A serine near the start of a helix, flanked by loops and by strands rich in hydrophobic residues, marked the site on the target, a FabA/FabZ beta-hydroxyacyl-(acyl-carrier-protein) dehydratase from Chromatiaceae. A 90-residue minibinder faced this site with its second and fourth helices. All structures and binding outcomes described here were estimated computationally, and none was measured.

Target sequence: MTRAIRFSVPADHPALAGHFPGTPMVPGSVILERILALCPTGSSHLDFIKFQHPLIPGREAEVEFGPARDGRALDFRCLQSGRSICAGRLTITP

Starting binder sequence: SELKKLLDEAYKIAEKLKENISEEPILDVPNLIGEIYIAAMKDPKEGIKVLEEIIKEHKGKASKEGEEFLSELERVLKEAKKKLKELEAQ

The two are predicted to dock like this:
Amino acid sequence: MTRAIRFSVPADHPALAGHFPGTPMVPGSVILERILALCPTGSSHLDFIKFQHPLIPGREAEVEFGPARDGRALDFRCLQSGRSICAGRLTITP
Amino acid sequence: SELKKLLDEAYKIAEKLKENISEEPILDVPNLIGEIYIAAMKDPKEGIKVLEEIIKEHKGKASKEGEEFLSELERVLKEAKKKLKELEAQ
């Protein structure tokens, strides 16, 4: 992993406007948005993503991007409090 | 289209999510969203068309879980529209 980038999804994020106070987990589409926005390269395509644990809103998480593979592929892993939230791969587009 | 078939199946799974009592089934929807995103971004024009069709078909008529899934699809749709605008600006 070449760099870890810290982020959090606030507990009052509009996508968490759940019908119950204190929505317990962040939607996958919100997590995906954040990872793509944090990607250190400008243009990329998602190859796959595997969600492994729910992301807790309002707490710090981090995304680790690995070194570019063959100049085109960038592995990533999202962690929170020692748990692997998701992992996947991006392909860098020219 | 294959994206439409994937979306129909994913919607059915999301509608039944409340019936599951384990953490593993609750992660099925996020993983399906990832697959849908990948498929839609390969052809944003087709992705936008199909996403709009399924949202229109079900919005306002779904269970709570179904409406939450449609809200995730709306976010994917937003990203597909952003991608198309970027491609057309080149």
């Amino acid at each position: 992993m070449t760099r870890a980038i810290r982020f959090s999804v606030p507990a009052d994020h509009p996508a968490l406007a759940g019908h119950f106070p204190g929505t317990p987990m962040v939607p996958g589409s919100v997590i995906l948005e954040r990872i793509l926005a944090l990607c250190p390269t400008g243009s990329s395509h998602l190859d796959f993503i595997k969600f492994q644990h729910p992301l807790i809103p309002g707490r710090e998480a981090e995304v680790e991007f690995g070194p570019a593979r063959d100049g085109r592929a960038l592995d990533f892993r999202c962690l929170q409090s020692g748990r692997s939230i998701c992992a996947g791969r991006l392909t860098i587009t020219p | 289209s294959e994206l439409k078939k994937l979306l129909d199946e994913a919607y059915k799974i999301a509608e039944k999510l409340k019936e599951n009592i384990s953490e593993e089934p609750i992660l099925d929807v996020p993983n399906l969203i990832g697959e849908i995103y990948i498929a839609a971004m390969k052809d944003p024009k087709e992705g936008i068309k199909v996403l709009e069709e399924i949202i229109k078909e079900h919005k306002g008529k779904a269970s709570k879980e179904g409406e939450e899934f449609l809200s995730e699809l709306e976010r994917v749709l937003k990203e597909a529209k952003k991608k198309l605008k970027e491609l057309e600006a080149q």

Every change was made in the binder, and each variant was compared with the template, the best design up to that point.

## Variant 1: N31→L/Y37→Q

For binding to the target, N31→L/Y37→Q was predicted to be very harmful. Binder N31 had hydrogen-bonded to the backbone of target F51, which a leucine side chain cannot do. Binder Y37 had rested against target L32, L36 and L46, and glutamine offers such a patch less nonpolar surface. The variant could not be placed reliably on the target, and either change may have been responsible.

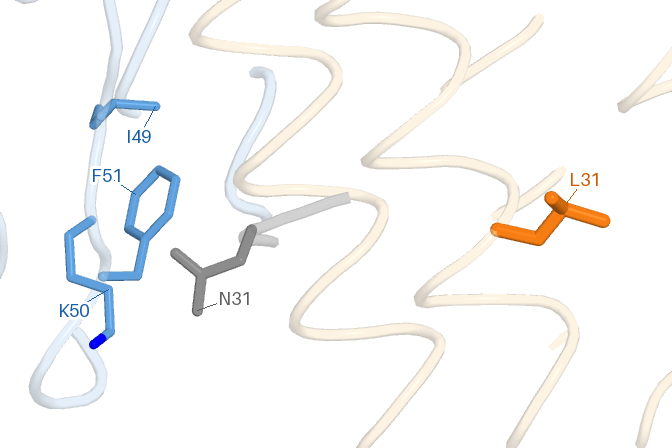
N31→L near target I49, K50 and F51, overlaid on the earlier pose, with the old side chain gray, the new one orange and target residues blue. The close-ups each come from a single predicted structure, whose polar contacts are dashed; the discussion ignores those that don't recur across predictions.

## Variant 2: I38→R/E72→N

I38→R/E72→N was evaluated for its effect on binding, and the prediction was strongly unfavorable. Binder I38 had lain against target L46 and D47. Binder E72 had touched target P27 and hydrogen-bonded to the G28 and S29 backbone and to the S29 side chain. No dependable pose emerged, perhaps because arginine brought a charge beside a leucine, or because the shorter, neutral asparagine could not sustain those bonds.

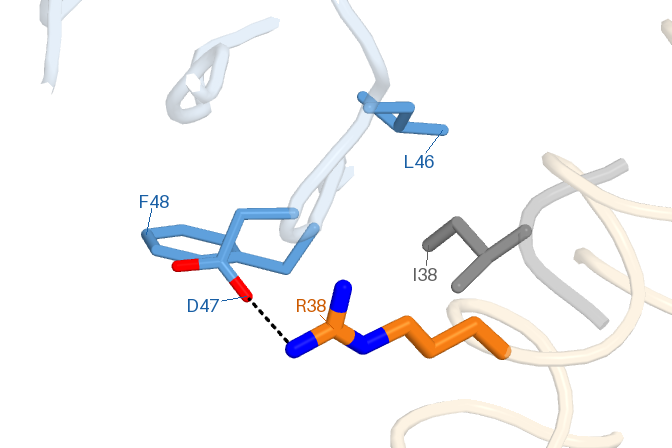
I38→R beside target L46, D47 and F48.

## Variant 3: I26→V/K83→I

With I26→V/K83→I, binding was expected to fall far below that of the template. Binder I26 had contacted target M25, while binder K83 only grazed target H45. The modelled placement became uncertain, and these modest contacts did not explain so large a loss.

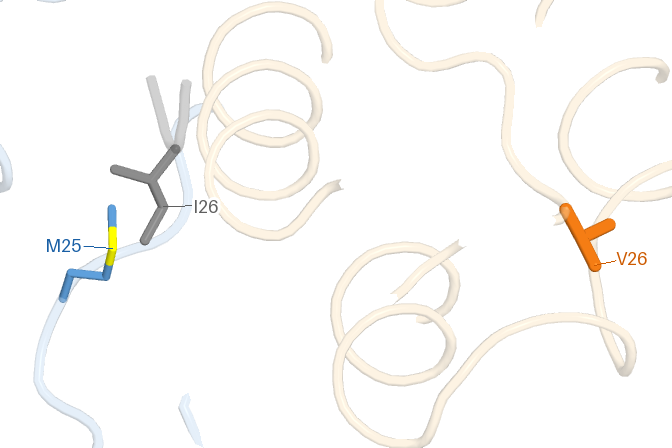
I26→V beside target M25, with the variant overlaid on the earlier pose.

## Variant 4: I26→V/E79→R

For binding, I26→V/E79→R was predicted to be beneficial. The smaller binder V26 kept only marginal contact with target M25, and binder I38 gained contact with target F48. Binder E79 had sat near the like charge of target E33, so arginine plausibly relieved a repulsion, although it only brushed E33. Valine was evidently acceptable with this partner, which cast suspicion on K83→I in variant 3 without isolating it. Both changes entered the template.

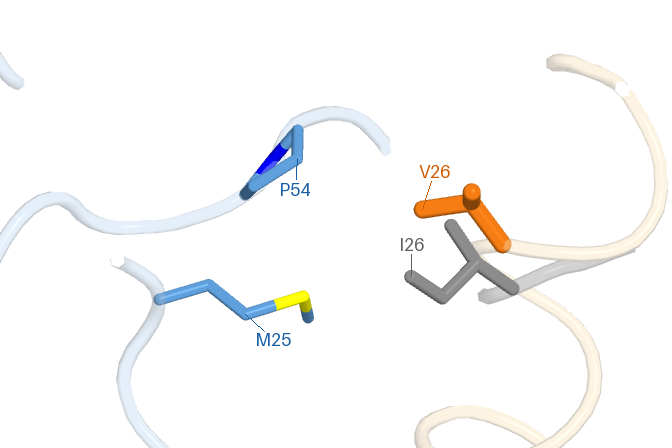
I26→V with target M25 and P54.

## Variant 5: L27→E/R75→Q

L27→E/R75→Q was assessed, and the computed verdict on binding was strongly unfavorable. Binder L27 had packed against target Q52 and H53. Binder R75 had hydrogen-bonded to target S29 and reached V30 and E33. The changes put a charge at a packing position and removed a positive one near E33, and either could explain why no credible pose remained.

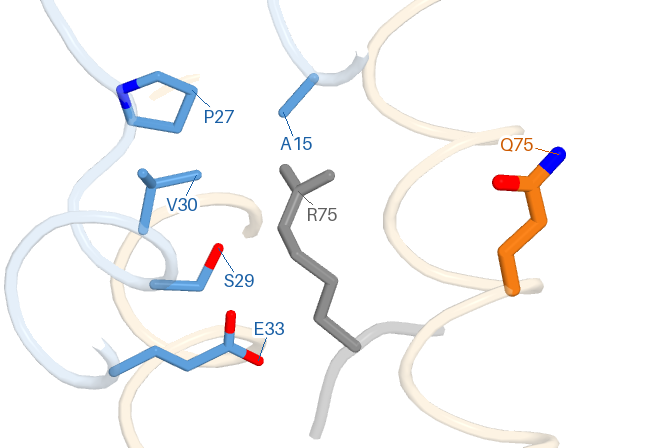
R75→Q near target S29, V30 and E33, superposed on the earlier pose.

## Variant 6: P30→H/N31→F

Once P30→H/N31→F was introduced, predicted binding decreased sharply. Both binder residues had leaned on target F51, and the variant had no well-defined placement. Phenylalanine, like leucine before it, could not supply the side-chain hydrogen bond of N31, although the polar histidine may also have contributed.

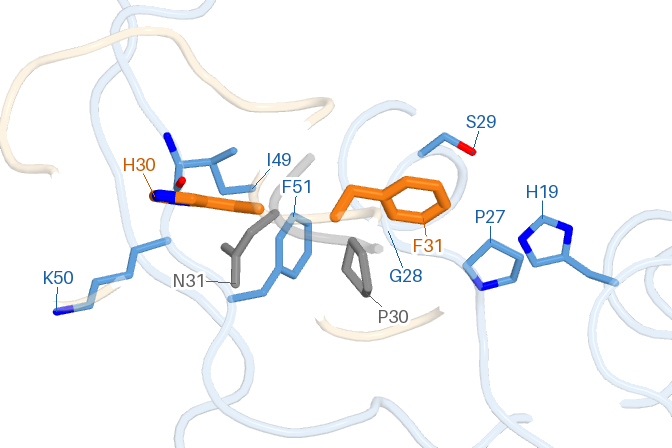
P30→H/N31→F among target P27, G28, S29, K50 and F51.

## Variant 7: N31→L/R79→N

N31→L/R79→N was computed to be very harmful to binding, and again left no trustworthy pose. Binder R79 had made only slight contact with target E33, whereas binder N31 had bonded to the target F51 backbone. Every hydrophobic replacement of N31 had accompanied a large loss, suggesting that this bond mattered, though none was tested alone.

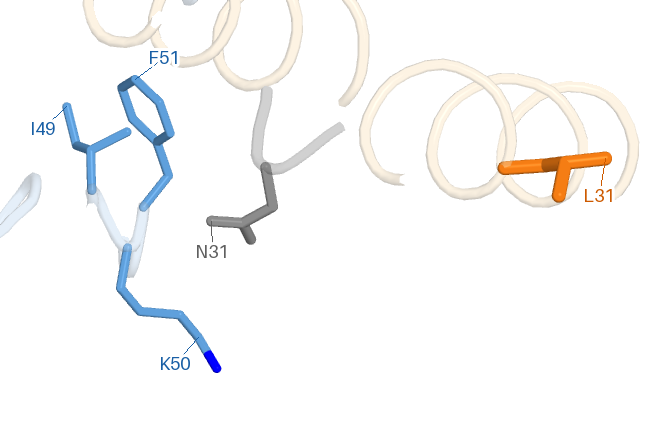
N31→L near target I49, K50 and F51, superposed on the earlier pose.

## Variant 8: L27→V/Y37→W

The predicted effect of L27→V/Y37→W on binding was strongly unfavorable. Valine shortened the binder side chain that had met target Q52 and H53, and tryptophan enlarged the ring that had covered target L32, L36 and L46. The complex could not be modelled with confidence. Both substitutes were hydrophobic, so size or shape was the likelier problem.

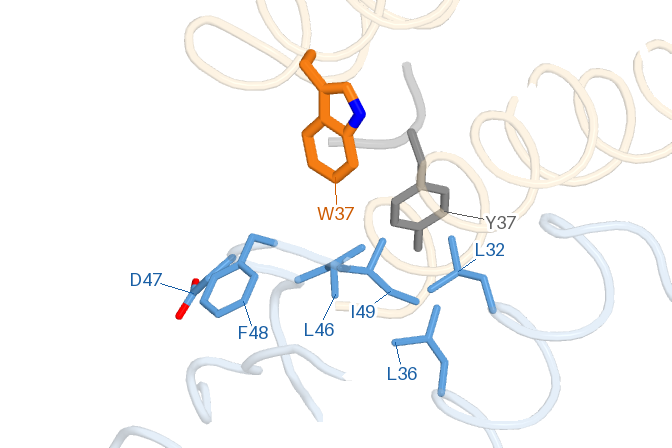
Y37→W near target L32, L36 and L46, overlaid on the earlier pose.

## Variant 9: I38→Y/E72→F

With I38→Y/E72→F, binding was expected to drop well below the template, and no reliable pose was found. Tyrosine may have been too bulky where binder I38 had fitted against target L46 and F48. Phenylalanine, meanwhile, could not replace the hydrogen bonds from binder E72 to target G28 and S29.

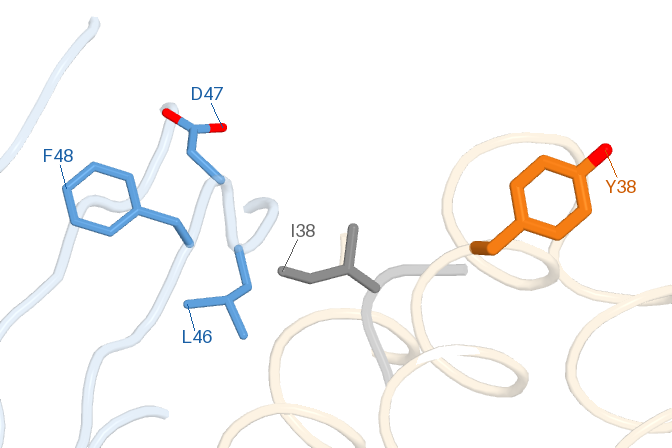
I38→Y near target L46, D47 and F48, superposed on the earlier pose.

## Variant 10: K64→E/E68→Q

K64→E/E68→Q was predicted to be very harmful to binding. Binder K64 had skimmed target G18, and binder E68 had touched and hydrogen-bonded to target H19. The binder shifted, and neither new residue held a steady contact. Losing its hold on this target loop may have been the cause, but the charge reversal and the neutralization could not be separated.

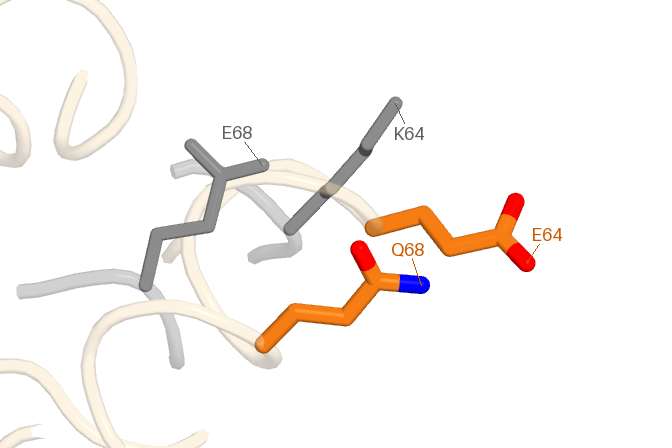
K64→E/E68→Q, with the old binder overlaid on the new pose and no target residue near enough to be drawn.

## Variant 11: I21→E/E68→Y

I21→E/E68→Y was evaluated, and the prediction for binding was favorable. Binder position 21, in a loop, had no stable target contact before or after. Binder Y68 stayed against target H19 without the hydrogen bond that glutamate had made, so that bond appeared dispensable. An aromatic ring can pack well on histidine, though an indirect effect of E21 remained possible. Both changes were carried forward.

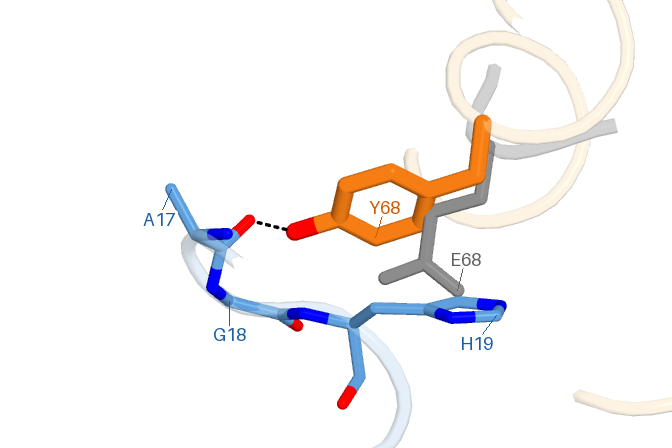
E68→Y beside target A17, G18 and H19.

## Variant 12: E24→K/E72→R

Once E24→K/E72→R was introduced, expected binding fell steeply. Binder position 24 stayed clear of the target. Binder R72 lost the hydrogen bonds to target G28 and S29 and only grazed P27 and S29. Binder R75 also left S29 and V30, forming a salt bridge with target E33, and binder Y68 gained contact with target F20. These gains apparently could not offset the losses around S29.

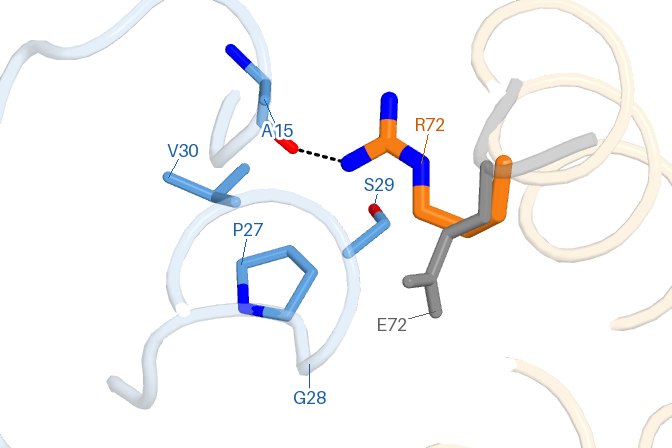
E72→R near target P27, G28, S29 and V30.

## Variant 13: L17→Q/Y37→Q

For binding, L17→Q/Y37→Q was computed to be very harmful. Binder L17 had rested on target F20, and binder Y37 on target L32 and L36, but the glutamines scarcely reached these partners. New contacts arose from binder P25, E65 and R79 to target P54, H19 and L36, respectively. The loss of hydrophobic packing probably outweighed them.

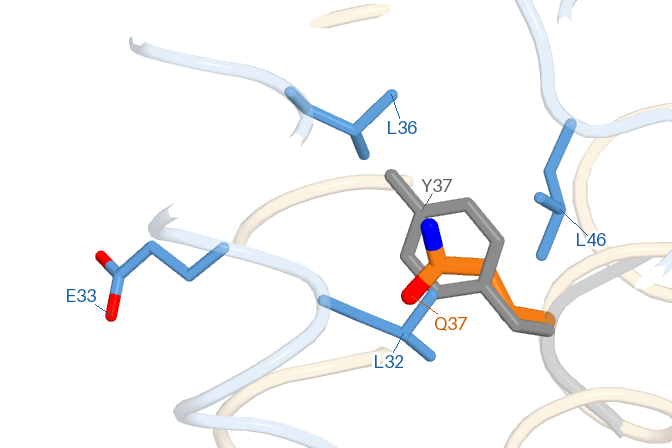
Y37→Q with target L32, E33, L36 and L46.

## Variant 14: E72→W/R79→Y

The computed verdict on E72→W/R79→Y was strongly unfavorable for binding, and no convincing pose was obtained. In the current template, binder R79 formed a salt bridge with target E33, while binder E72 bonded to target G28 and S29. The aromatic replacements removed both charges, presumably sacrificing both interactions.

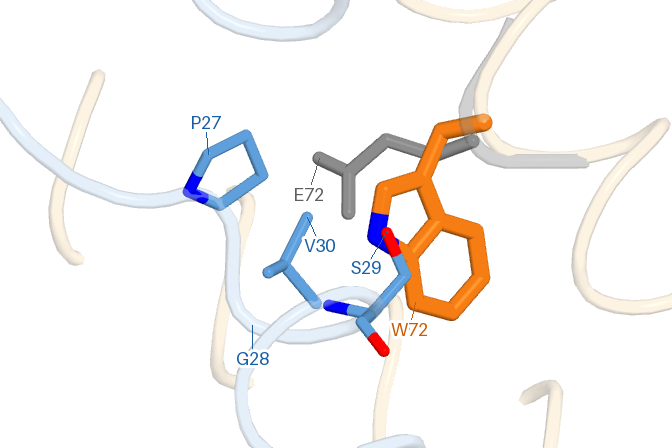
E72→W near target P27, G28, S29 and V30.

## Variant 15: E65→Y/E72→N

With E65→Y/E72→N, binding was expected to decrease greatly. Binder Y65 lost the faint contact that glutamate had made with target H19. Binder N72 still hydrogen-bonded to the backbone and side chain of target S29, but no longer engaged P27 or G28. Binder L17 and I38 also parted from target F20 and F48, respectively. Asparagine thus seemed only a partial substitute, lacking the reach and charge of glutamate.

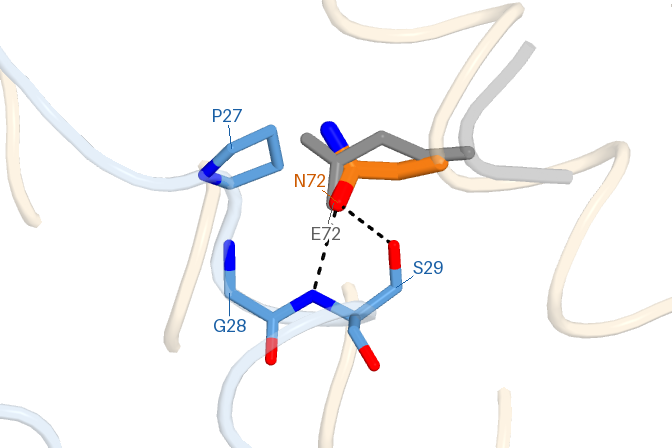
E72→N beside target P27, G28 and S29.

## Variant 16: P30→F/Y37→F

P30→F/Y37→F was predicted to be beneficial for binding. Binder P30 had touched only target F51, whereas F30 also covered P27 and G28. Binder F37 kept target L32 and L36 and regained L46. Elsewhere, binder V26 met target F20 as binder L17 left it, and binder N31 added contact with target K50. Broader nonpolar packing was a plausible explanation, though neither ring could be credited alone. Both changes were kept.

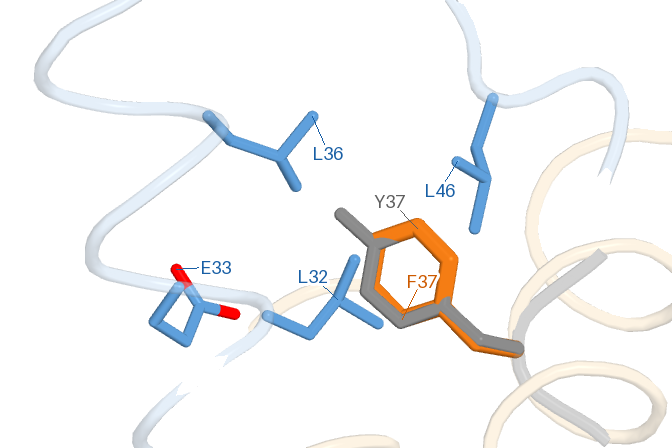
Y37→F with target L32, E33, L36 and L46.

## Resulting design and site preferences

Variant 16 was the best design overall. It carried I21→E/I26→V/P30→F/Y37→F/E68→Y/E79→R, had a confidently modelled interface, and was predicted to bind far better than the starting design.

Final binder sequence: SELKKLLDEAYKIAEKLKENESEEPVLDVFNLIGEIFIAAMKDPKEGIKVLEEIIKEHKGKASKEGEYFLSELERVLKRAKKKLKELEAQ

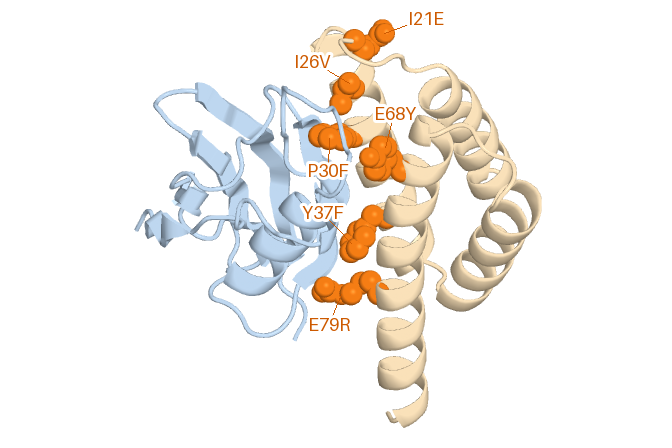
The whole final complex, with the target pale blue, the binder pale orange and side chains that differ from the start as orange spheres.

Because changes came in pairs, preferences at single positions remained inferences. The predictions favored retaining the binder's polar anchors: glutamate at 72 for target G28 and S29, arginine at 75 for S29 and V30, and asparagine at 31 for the F51 backbone. Every variant that replaced one of these fared far worse.

Around the anchors, the predictions favored well-fitted hydrophobic side chains on the binder's second helix: valine at 26 against target F20, leucine at 27 against F51 to H53, phenylalanine at 30 over P27, G28 and F51, phenylalanine at 37 on L32, L36 and L46, and isoleucine at 38 against L46 to F48. On the fourth helix, they favored lysine at 64, finally bonded to the target G18 backbone, tyrosine at 68 against H19, and arginine at 79, which lay near E33 in earlier models and finally rested on L36.

The features to avoid, on these predictions, were an acid close to target E33, polar or charged replacements at the binder's hydrophobic positions, larger side chains at 37 or 38, and hydrophobic groups in place of the hydrogen-bonding residues at 31 and 72.